# Editing a minibinder against isopentenyl-diphosphate Delta-isomerase

How do you grip a patch of strands and loops where greasy side chains sit among charged ones and exposed backbone? A binder has to cover the nonpolar parts without burying polar groups that then have no partner. That is the problem this site on isopentenyl-diphosphate Delta-isomerase poses for a 74-residue minibinder. All structures and binding effects here are computed, not measured.

Target: MNQMIEELLILVNQQDTPIGTMPKLLAHQRGCLHRAFSIFIFNHKNELLIQQRALHKYHSAGQWANSCCSHPRPQEETHDAALRRLNDELGFSTELKHVGEFIYKADVYGGLIEHEYDHLFVGYYDALVIPNPDEVSAIRWVSLDVLDKEIRIHPEKFTPWFKKIWEKYPLLNFYS

Starting binder: QSELEKELDKLMKEYASSDGPDSPDSPEDAAKAILAKAYSKMPSDYVQTAAEARRYYRRALRYVRRVRRERRRQ

Structure prediction before any mutation:
């Protein structure tokens, strides 16, 4: 029953300088800016691995997002956290390249506020993915053209942060 | 019976009938290879549920272990 006990997040300023820590739920209740990361995994066919959020999540349950999103622990380097969570959620390890940063703020269900200094990583993987069902509901490999059409036609199926990243960072930049 | 399950069953039968020296060394790797091949037969952008993938992996692994045990005894 203590699985719902606080995960601590790294609070940051607009320059990504640590200014403290805060329990995850409280940080989202107050809309505090905190460090996060988003991972984009491509295969040799230039398809993006997307995941469906588990149905029990507090917000955006059942919505599709990029390959993996999470938070570093206090004093954890963001690249190490990205490798750790990729393995925990999707069951594999691969090299990750830091390709950019993105500050994101959105109101989400239940009066919560997502406010993240989001670090963007790209990696490549061509083998079988066996996702962790405790964290991930489903996965798809999807071509960038099909994904672009799906986001435009059915934006309600995708998380707010994935849509905002999609608008700002053309996926050709990630691919190259 | 889903198309994925039909393909998995077919591939497991092929595994049991094959004595190929190219088989992966571990039962886990063999089961992953069988399941990966089954997924490769699905349409582009197939939705892979995490629960089904874990269930089919475990099923393939049990099958591979049984086949290998039977081969060692006979």
């Amino acid at each position: 029953m203590n699985q719902m006990i606080e995960e601590l997040l790294i609070l940051v300023n607009q320059q990504d300088t640590p200014i403290g820590t805060m329990p995850k739920l409280l940080a989202h209740q107050r809309g505090c800016l905190h460090r996060a990361f988003s991972i984009f995994i491509f295969n040799h066919k230039n398809e993006l691995l997307i995941q469906q959020r588990a149905l029990h999540k507090y917000h955006s349950a059942g919505q599709w997002a990029n390959s993996c999103c999470s938070h570093p622990r206090p004093q954890e380097e963001t690249h190490d956290a990205a490798l750790r969570r990729l393995n925990d959620e999707l069951g594999f390890s691969t090299e990750l390249k830091h390709v950019g940063e993105f500050i994101y703020k959105a109101d989400v269900y239940g009066g919560l506020i997502e406010h993240e200094y989001d670090h963007l990583f790209v990696g490549y993987y061509d083998a079988l993915v066996i996702p962790n069902p405790d964290e991930v509901s489903a996965i798809r490999w999807v071509s960038l053209d099909v994904l672009d059409k799906e986001i435009r036609i059915h934006p309600e199926k995708f998380t707010p942060w994935f849509k905002k990243i999609w608008e700002k960072y053309p996926l050709l930049n990630f691919y190259s | 019976q889903s198309e994925l399950e039909k393909e998995l069953d077919k591939l497991m039968k092929e595994y049991a009938s094959s004595d190929g020296p190219d088989s992966p060394d571990s039962p886990e790797d063999a089961a992953k290879a069988i399941l990966a091949k089954a997924y490769s037969k699905m349409p582009s952008d197939y939705v892979q549920t995490a629960a089904e993938a874990r269930r089919y992996y475990r099923r393939a692994l049990r099958y591979v272990r049984r086949v290998r045990r039977e081969r060692r005894r006979q």

Initially, the binder's helix 2 rests on target Leu128, the following loop runs along target Ile139 and Arg140, and helix 3 covers target Ile130, Pro131 and Pro133. Every edit is in the binder and is judged against the working design, meaning the best so far.

## Design 1: Asp45Tyr

Predicted binding after Asp45Tyr is much weaker. In the binder loop, Asp45 forms a salt bridge with target Arg140, though it also sits near the like charge of target Glu150. Tyrosine gives up both and only grazes Arg140. A bulky ring may suit this spot poorly, but the contacts don't settle the cause. Asp45 stays.

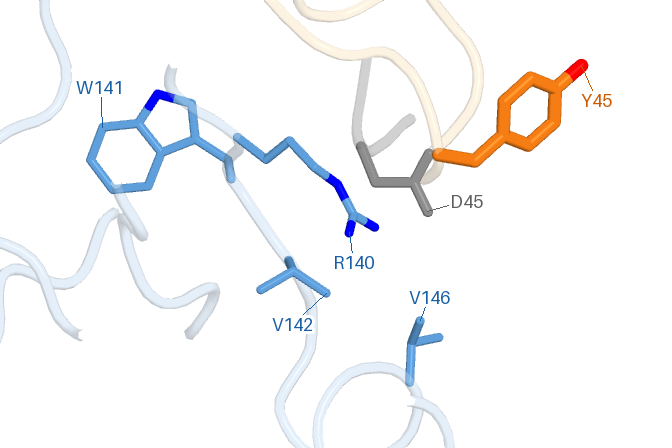
Asp45Tyr near target Arg140, Trp141 and Val142, with the old side chain gray, the new one orange and target residues blue. Each close-up shows one of several predicted models, with close polar atoms joined by dashes; only those that persist from model to model count as bonds in the text.

## Design 2: Lys32Ile+Ala50Gly

Here Lys32Ile+Ala50Gly is examined, and predicted binding is greatly diminished. Lys32 in helix 2 lies against target Leu128 and Ile130. Ala50 in helix 3 touches target Pro131 and Pro133 and hydrogen-bonds backbone to backbone with target Ser137. The variant cannot be placed reliably on the target. Glycine removes a methyl group and tends to loosen helices, but either edit could be responsible. Neither is kept.

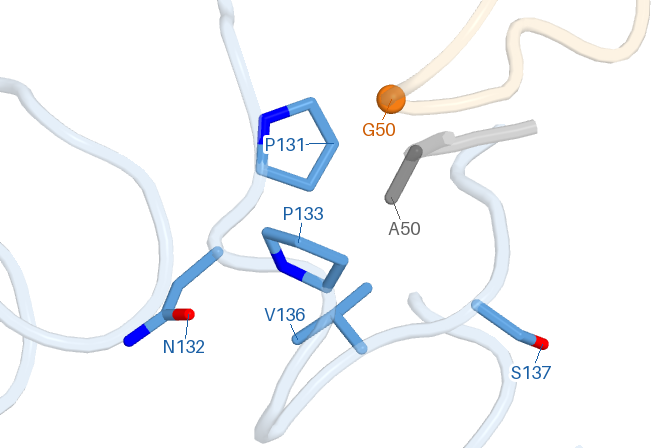
Ala50Gly beside target Pro131, Pro133 and Ser137.

## Design 3: Val47Phe

Modelled engagement of the target by the Val47Phe variant is essentially unchanged. Loop residue Val47 contacts target Trp64 and Arg140; phenylalanine keeps Trp64 and swaps Arg140 for Ala138. Binder Lys32 trades target Leu128 for a hydrogen bond to target Tyr125. Binder Asp45 loses both its salt bridge and its nearby like charge, which suggests that the bridge is not essential. Valine stays.

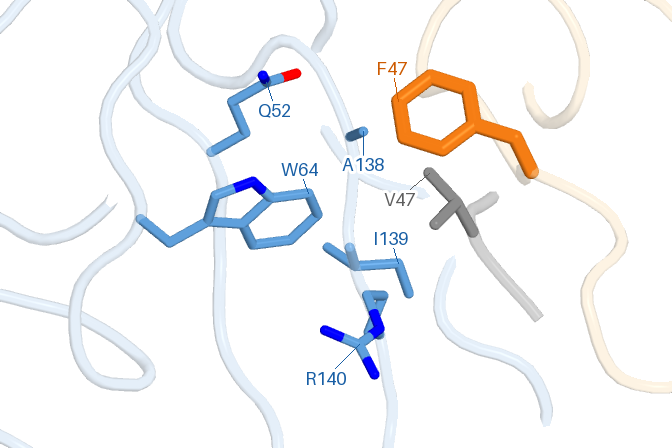
Val47Phe among target Trp64, Ala138 and Arg140.

## Design 4: Tyr57Glu

As for Tyr57Glu, the binder is predicted to bind about as well as before. Both side chains reach from helix 3 to target Ile130. Presumably glutamate's methylene groups can supply this contact without an aromatic ring. The edit is not adopted.

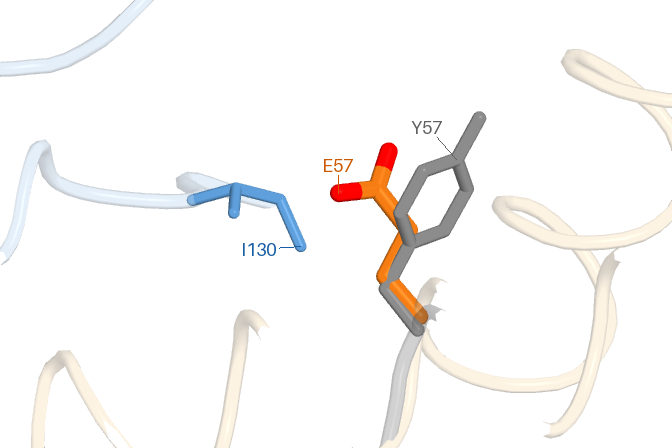
Tyr57Glu next to target Ile130.

## Design 5: Ala50His

Computed binding after Ala50His is far weaker. Alanine fits against target Pro131 and Pro133 while its backbone pairs with target Ser137, whereas histidine yields no dependable bound structure. The likely explanation is that an imidazole ring cannot fit where the main chains come so close. Ala50 remains.

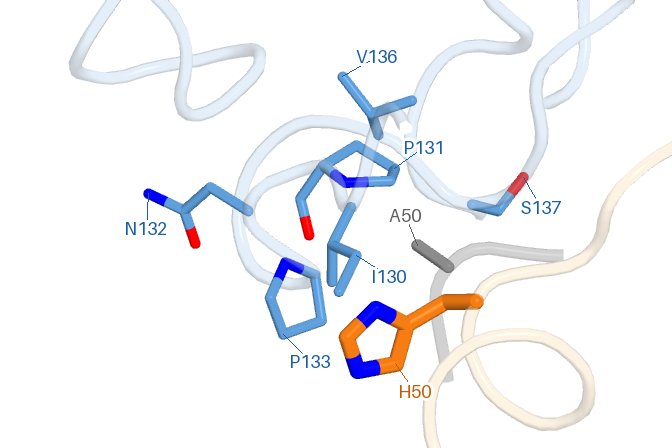
Ala50His by target Pro131, Pro133 and Ser137.

## Design 6: Asp45Gly+Gln48Ile

With Asp45Gly+Gln48Ile, predicted binding is enhanced. Gly45 exchanges aspartate's charge interactions for a backbone-to-backbone hydrogen bond with target Trp141. Ile48 loses glutamine's hydrogen bond to the target Val129 backbone but keeps both the backbone pairing and the packing with target Ile139. Nearby, binder Tyr39 moves from target Leu128 to Trp141, binder Ser44 bonds to the target Ser143 backbone, and binder Ala53 meets target Ile130.

Glycine may let the loop settle along the target strand, and isoleucine is a natural nonpolar neighbour for Ile139, but their contributions cannot be separated. This becomes the working design.

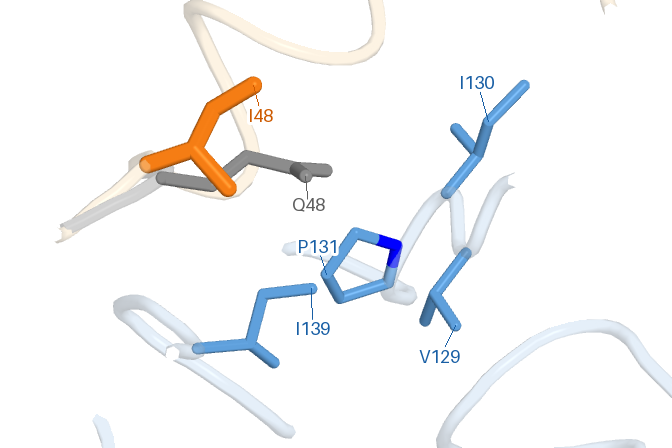
Gln48Ile among target Val129, Ile130, Pro131 and Ile139.

## Design 7: Val47Glu

The Val47Glu variant is predicted to engage the target much as before. Glutamate retains valine's contacts with target Trp64 and Arg140 and adds Ala138, while the backbone of binder Gly45 gains a hydrogen bond to Arg140. You might expect a salt bridge with that arginine, but none appears. Valine is retained.

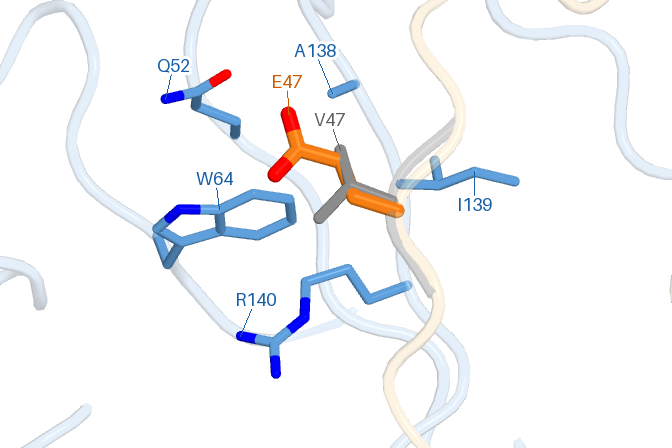
Val47Glu near target Trp64, Ala138 and Arg140.

## Design 8: Ala53Val

As for Ala53Val, the binder ends up binding better in the model. From helix 3, alanine reaches only target Ile130; valine reaches Pro131 too, although binder Tyr57 slips off Ile130. Two extra methyl groups plausibly fill a small nonpolar gap. Val53 joins the working design.

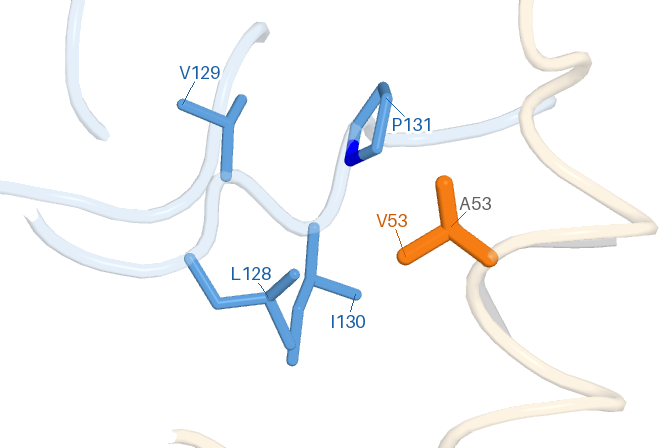
Ala53Val against target Ile130 and Pro131.

## Design 9: Tyr39Leu

Predicted binding after Tyr39Leu is about the same. Tyrosine in helix 2 rests on target Trp141, whereas leucine merely brushes target Leu128. The aromatic contact apparently contributes little. Tyr39 stays.

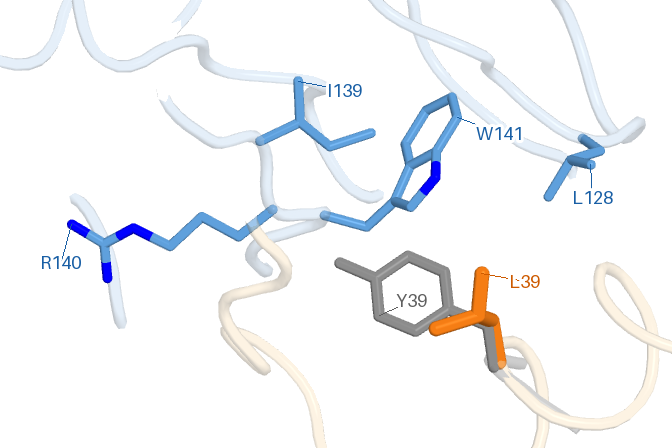
Tyr39Leu near target Leu128 and Trp141.

## Design 10: Ser40Gln+Tyr46His

Next is Ser40Gln+Tyr46His, which leaves computed binding largely unaffected. In helix 2, the Ser40 backbone hydrogen-bonds to target Lys45; glutamine instead bonds to the target Asp126 backbone. Loop residue 46 skims target Ile139 and Arg140 either way, and histidine loses a faint touch on Trp141. This looks like one hydrogen bond traded for another, and neither edit is kept.

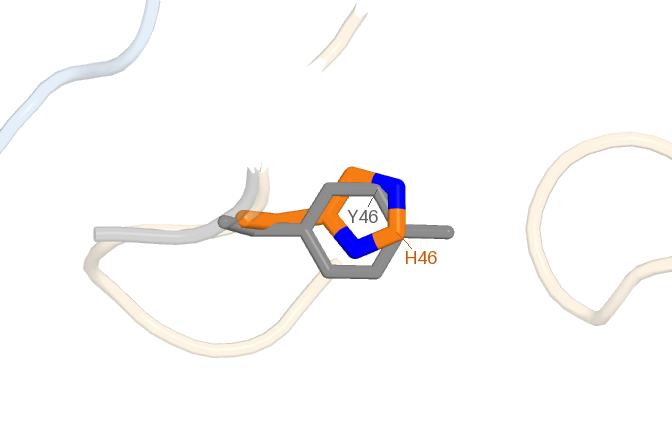
Tyr46His, with no target residue close enough to draw.

## Design 11: Ala36His

Modelled engagement of the target intensifies with Ala36His. Alanine in helix 2 touches only target Leu128. Histidine lies across target Asp126, Ala127 and Leu128 and hydrogen-bonds to the backbones of Asp126 and Leu128. A compact ring with two nitrogens seems well suited to covering this loop while satisfying its polar groups. His36 enters the working design.

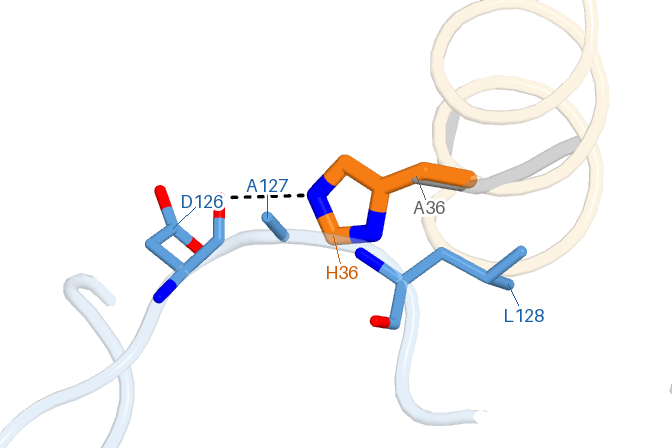
Ala36His alongside target Asp126, Ala127 and Leu128.

## Design 12: Tyr46Trp

As for Tyr46Trp, the binder is expected to bind roughly as well as before. Like tyrosine, tryptophan makes only glancing contact with target Ile139, Arg140 and Trp141, so the larger ring probably has nothing to fill. Tyr46 remains.

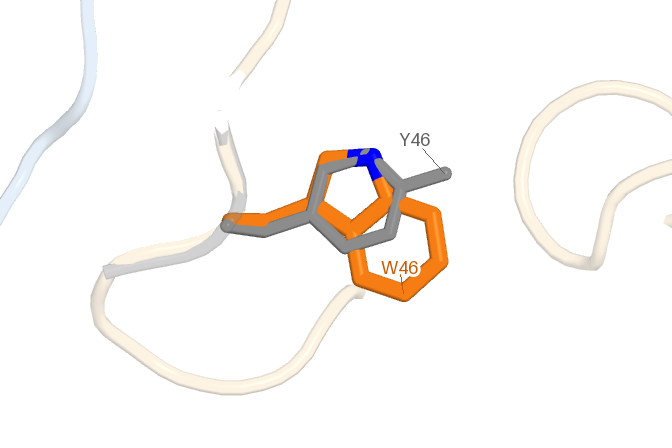
Tyr46Trp, with no target residue within drawing range.

## Design 13: His36Tyr+Val47Trp

Predicted binding after His36Tyr+Val47Trp is weaker. Tyr36 still covers target Asp126 through Leu128, but one hydrogen bond to Asp126 replaces histidine's bonds to two backbone sites. Trp47 keeps target Trp64 and Arg140 and adds Ala138. This pair alone cannot tell us which edit costs more, and both are dropped.

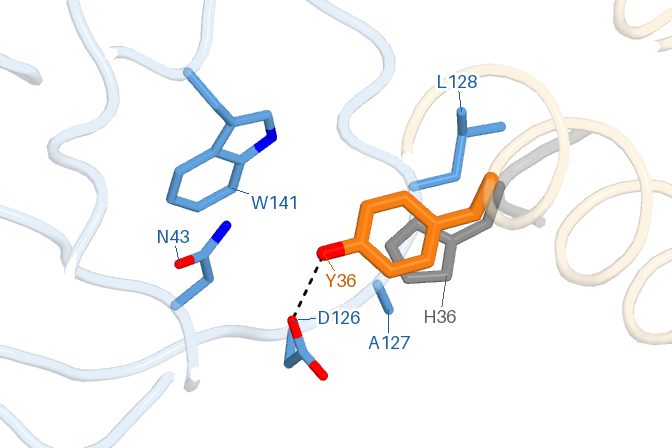
His36Tyr near target Asp126, Ala127, Leu128 and Trp141.

## Design 14: His36Tyr

Here His36Tyr is examined alone, and predicted binding is practically unaffected. Tyrosine again covers the same three target residues and bonds to Asp126. Binder Tyr39 gains a hydrogen bond to the target Trp141 backbone, and binder Val53 reaches target Leu128, perhaps offsetting histidine's lost bonds. The previous decline therefore points to Trp47, alone or combined with Tyr36, though its contacts don't show why. His36 stays.

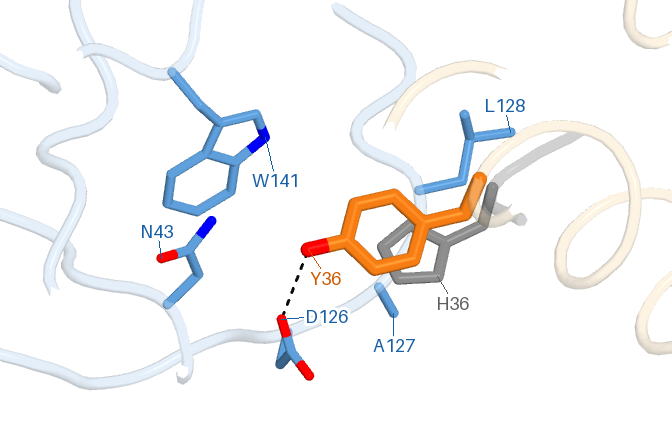
His36Tyr on its own beside target Asp126, Ala127 and Leu128.

## Design 15: His36Arg

Computed engagement of the target wanes with His36Arg. Arginine keeps the hydrogen bond to the target Asp126 backbone and the packing on Ala127 and Leu128, but loses the bond to Leu128 and the packing on Asp126. No salt bridge forms. Since histidine and tyrosine both cover all three residues, a ring probably fits better than a long flexible chain. The edit is discarded.

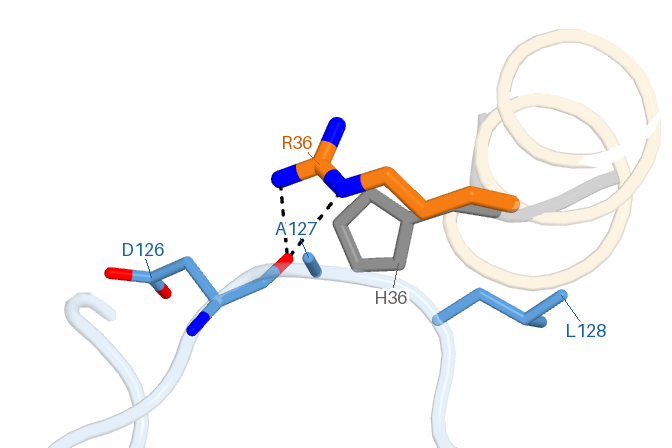
His36Arg by target Asp126, Ala127 and Leu128.

## Design 16: Ser40Tyr+Val53Leu

As for Ser40Tyr+Val53Leu, the binder is predicted to bind far worse. Tyr40 keeps the backbone hydrogen bond to target Lys45 and also leans on that residue. Leu53 keeps target Pro131 but exchanges Ile130 for Ile139, and binder Ala50 comes off Pro131. The longer leucine may displace helix 3, although tyrosine could also be responsible. Neither edit is adopted.

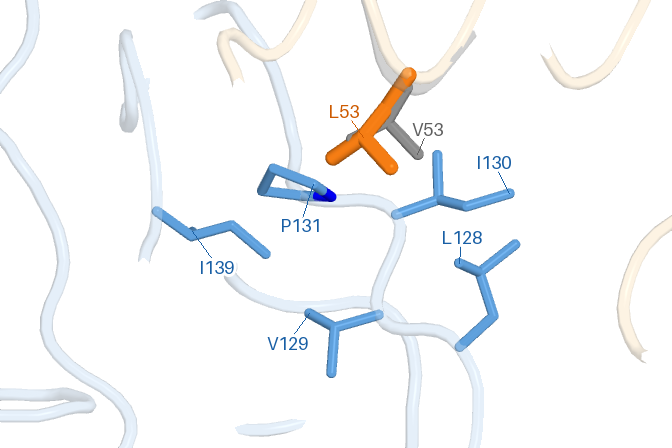
Val53Leu among target Ile130, Pro131 and Ile139.

## Design 17: Ile48Trp+Tyr57Trp

Modelled binding after Ile48Trp+Tyr57Trp is weaker. Trp48 preserves isoleucine's packing and backbone pairing with target Ile139, Trp57 contacts target Ile130, and the binder Gly45 backbone gains a hydrogen bond to target Arg140. The larger rings find no new partners, but the contacts don't explain the decline or assign it to either edit. The working design stands.

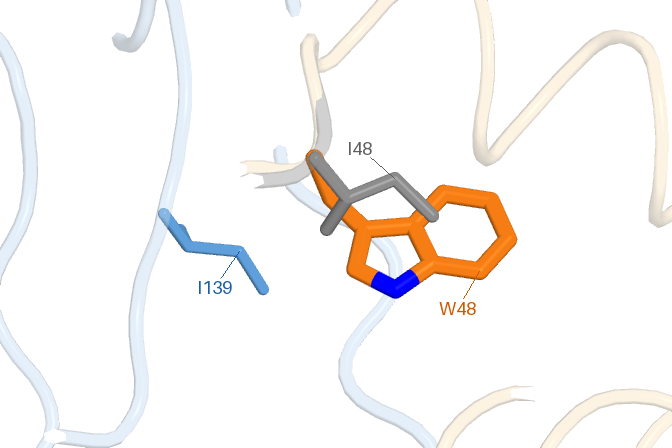
Ile48Trp beside target Ile139.

## What this target wants

The best binder is Design 11, carrying Ala36His+Asp45Gly+Gln48Ile+Ala53Val. It is predicted to bind far better than the starting one, with a confidently modelled interface.

Final binder: QSELEKELDKLMKEYASSDGPDSPDSPEDAAKAILHKAYSKMPSGYVITAAEVRRYYRRALRYVRRVRRERRRQ

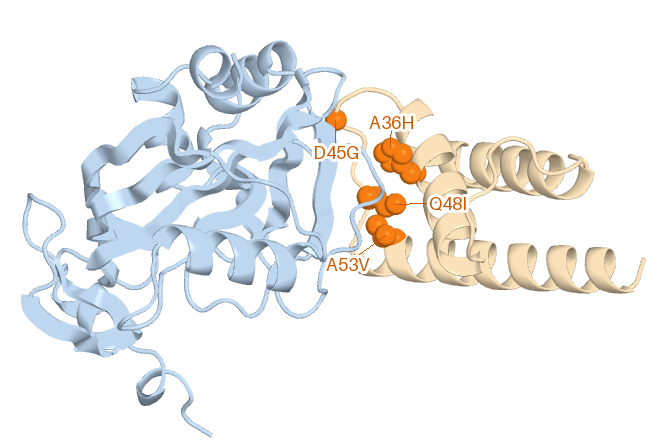
The final complex, with the target pale blue, the binder pale orange and side chains that differ from the start as orange spheres.

The predictions favor a binder that follows the target's backbone closely. Binder Gly45, Ile48 and Ala50 pair their main chains with target Trp141, Ile139 and Ser137, respectively. Keep glycine at 45 and isoleucine at 48 together, since they are supported only as a pair, and keep alanine at 50.

On helix 2, they favor a ring that can hydrogen-bond at position 36, histidine or tyrosine, over target Asp126 to Leu128, with binder Lys32 and Leu35 also covering Leu128. On helix 3, valine at 53 suits target Ile130 and Pro131, and binder Arg54 adds packing and a hydrogen bond to the Pro131 backbone. Binder positions 39, 46 and 57 look more forgiving, and 47 accepts valine, phenylalanine or glutamate.

The predictions argue against histidine at 50, tyrosine at 45 and arginine at 36, and cast suspicion on tryptophan at 47. Lys32Ile+Ala50Gly, Ser40Tyr+Val53Leu and Ile48Trp+Tyr57Trp are disfavored as pairs. Extra bulk seems to pay only where it fills a gap or brings a polar group to the target's backbone.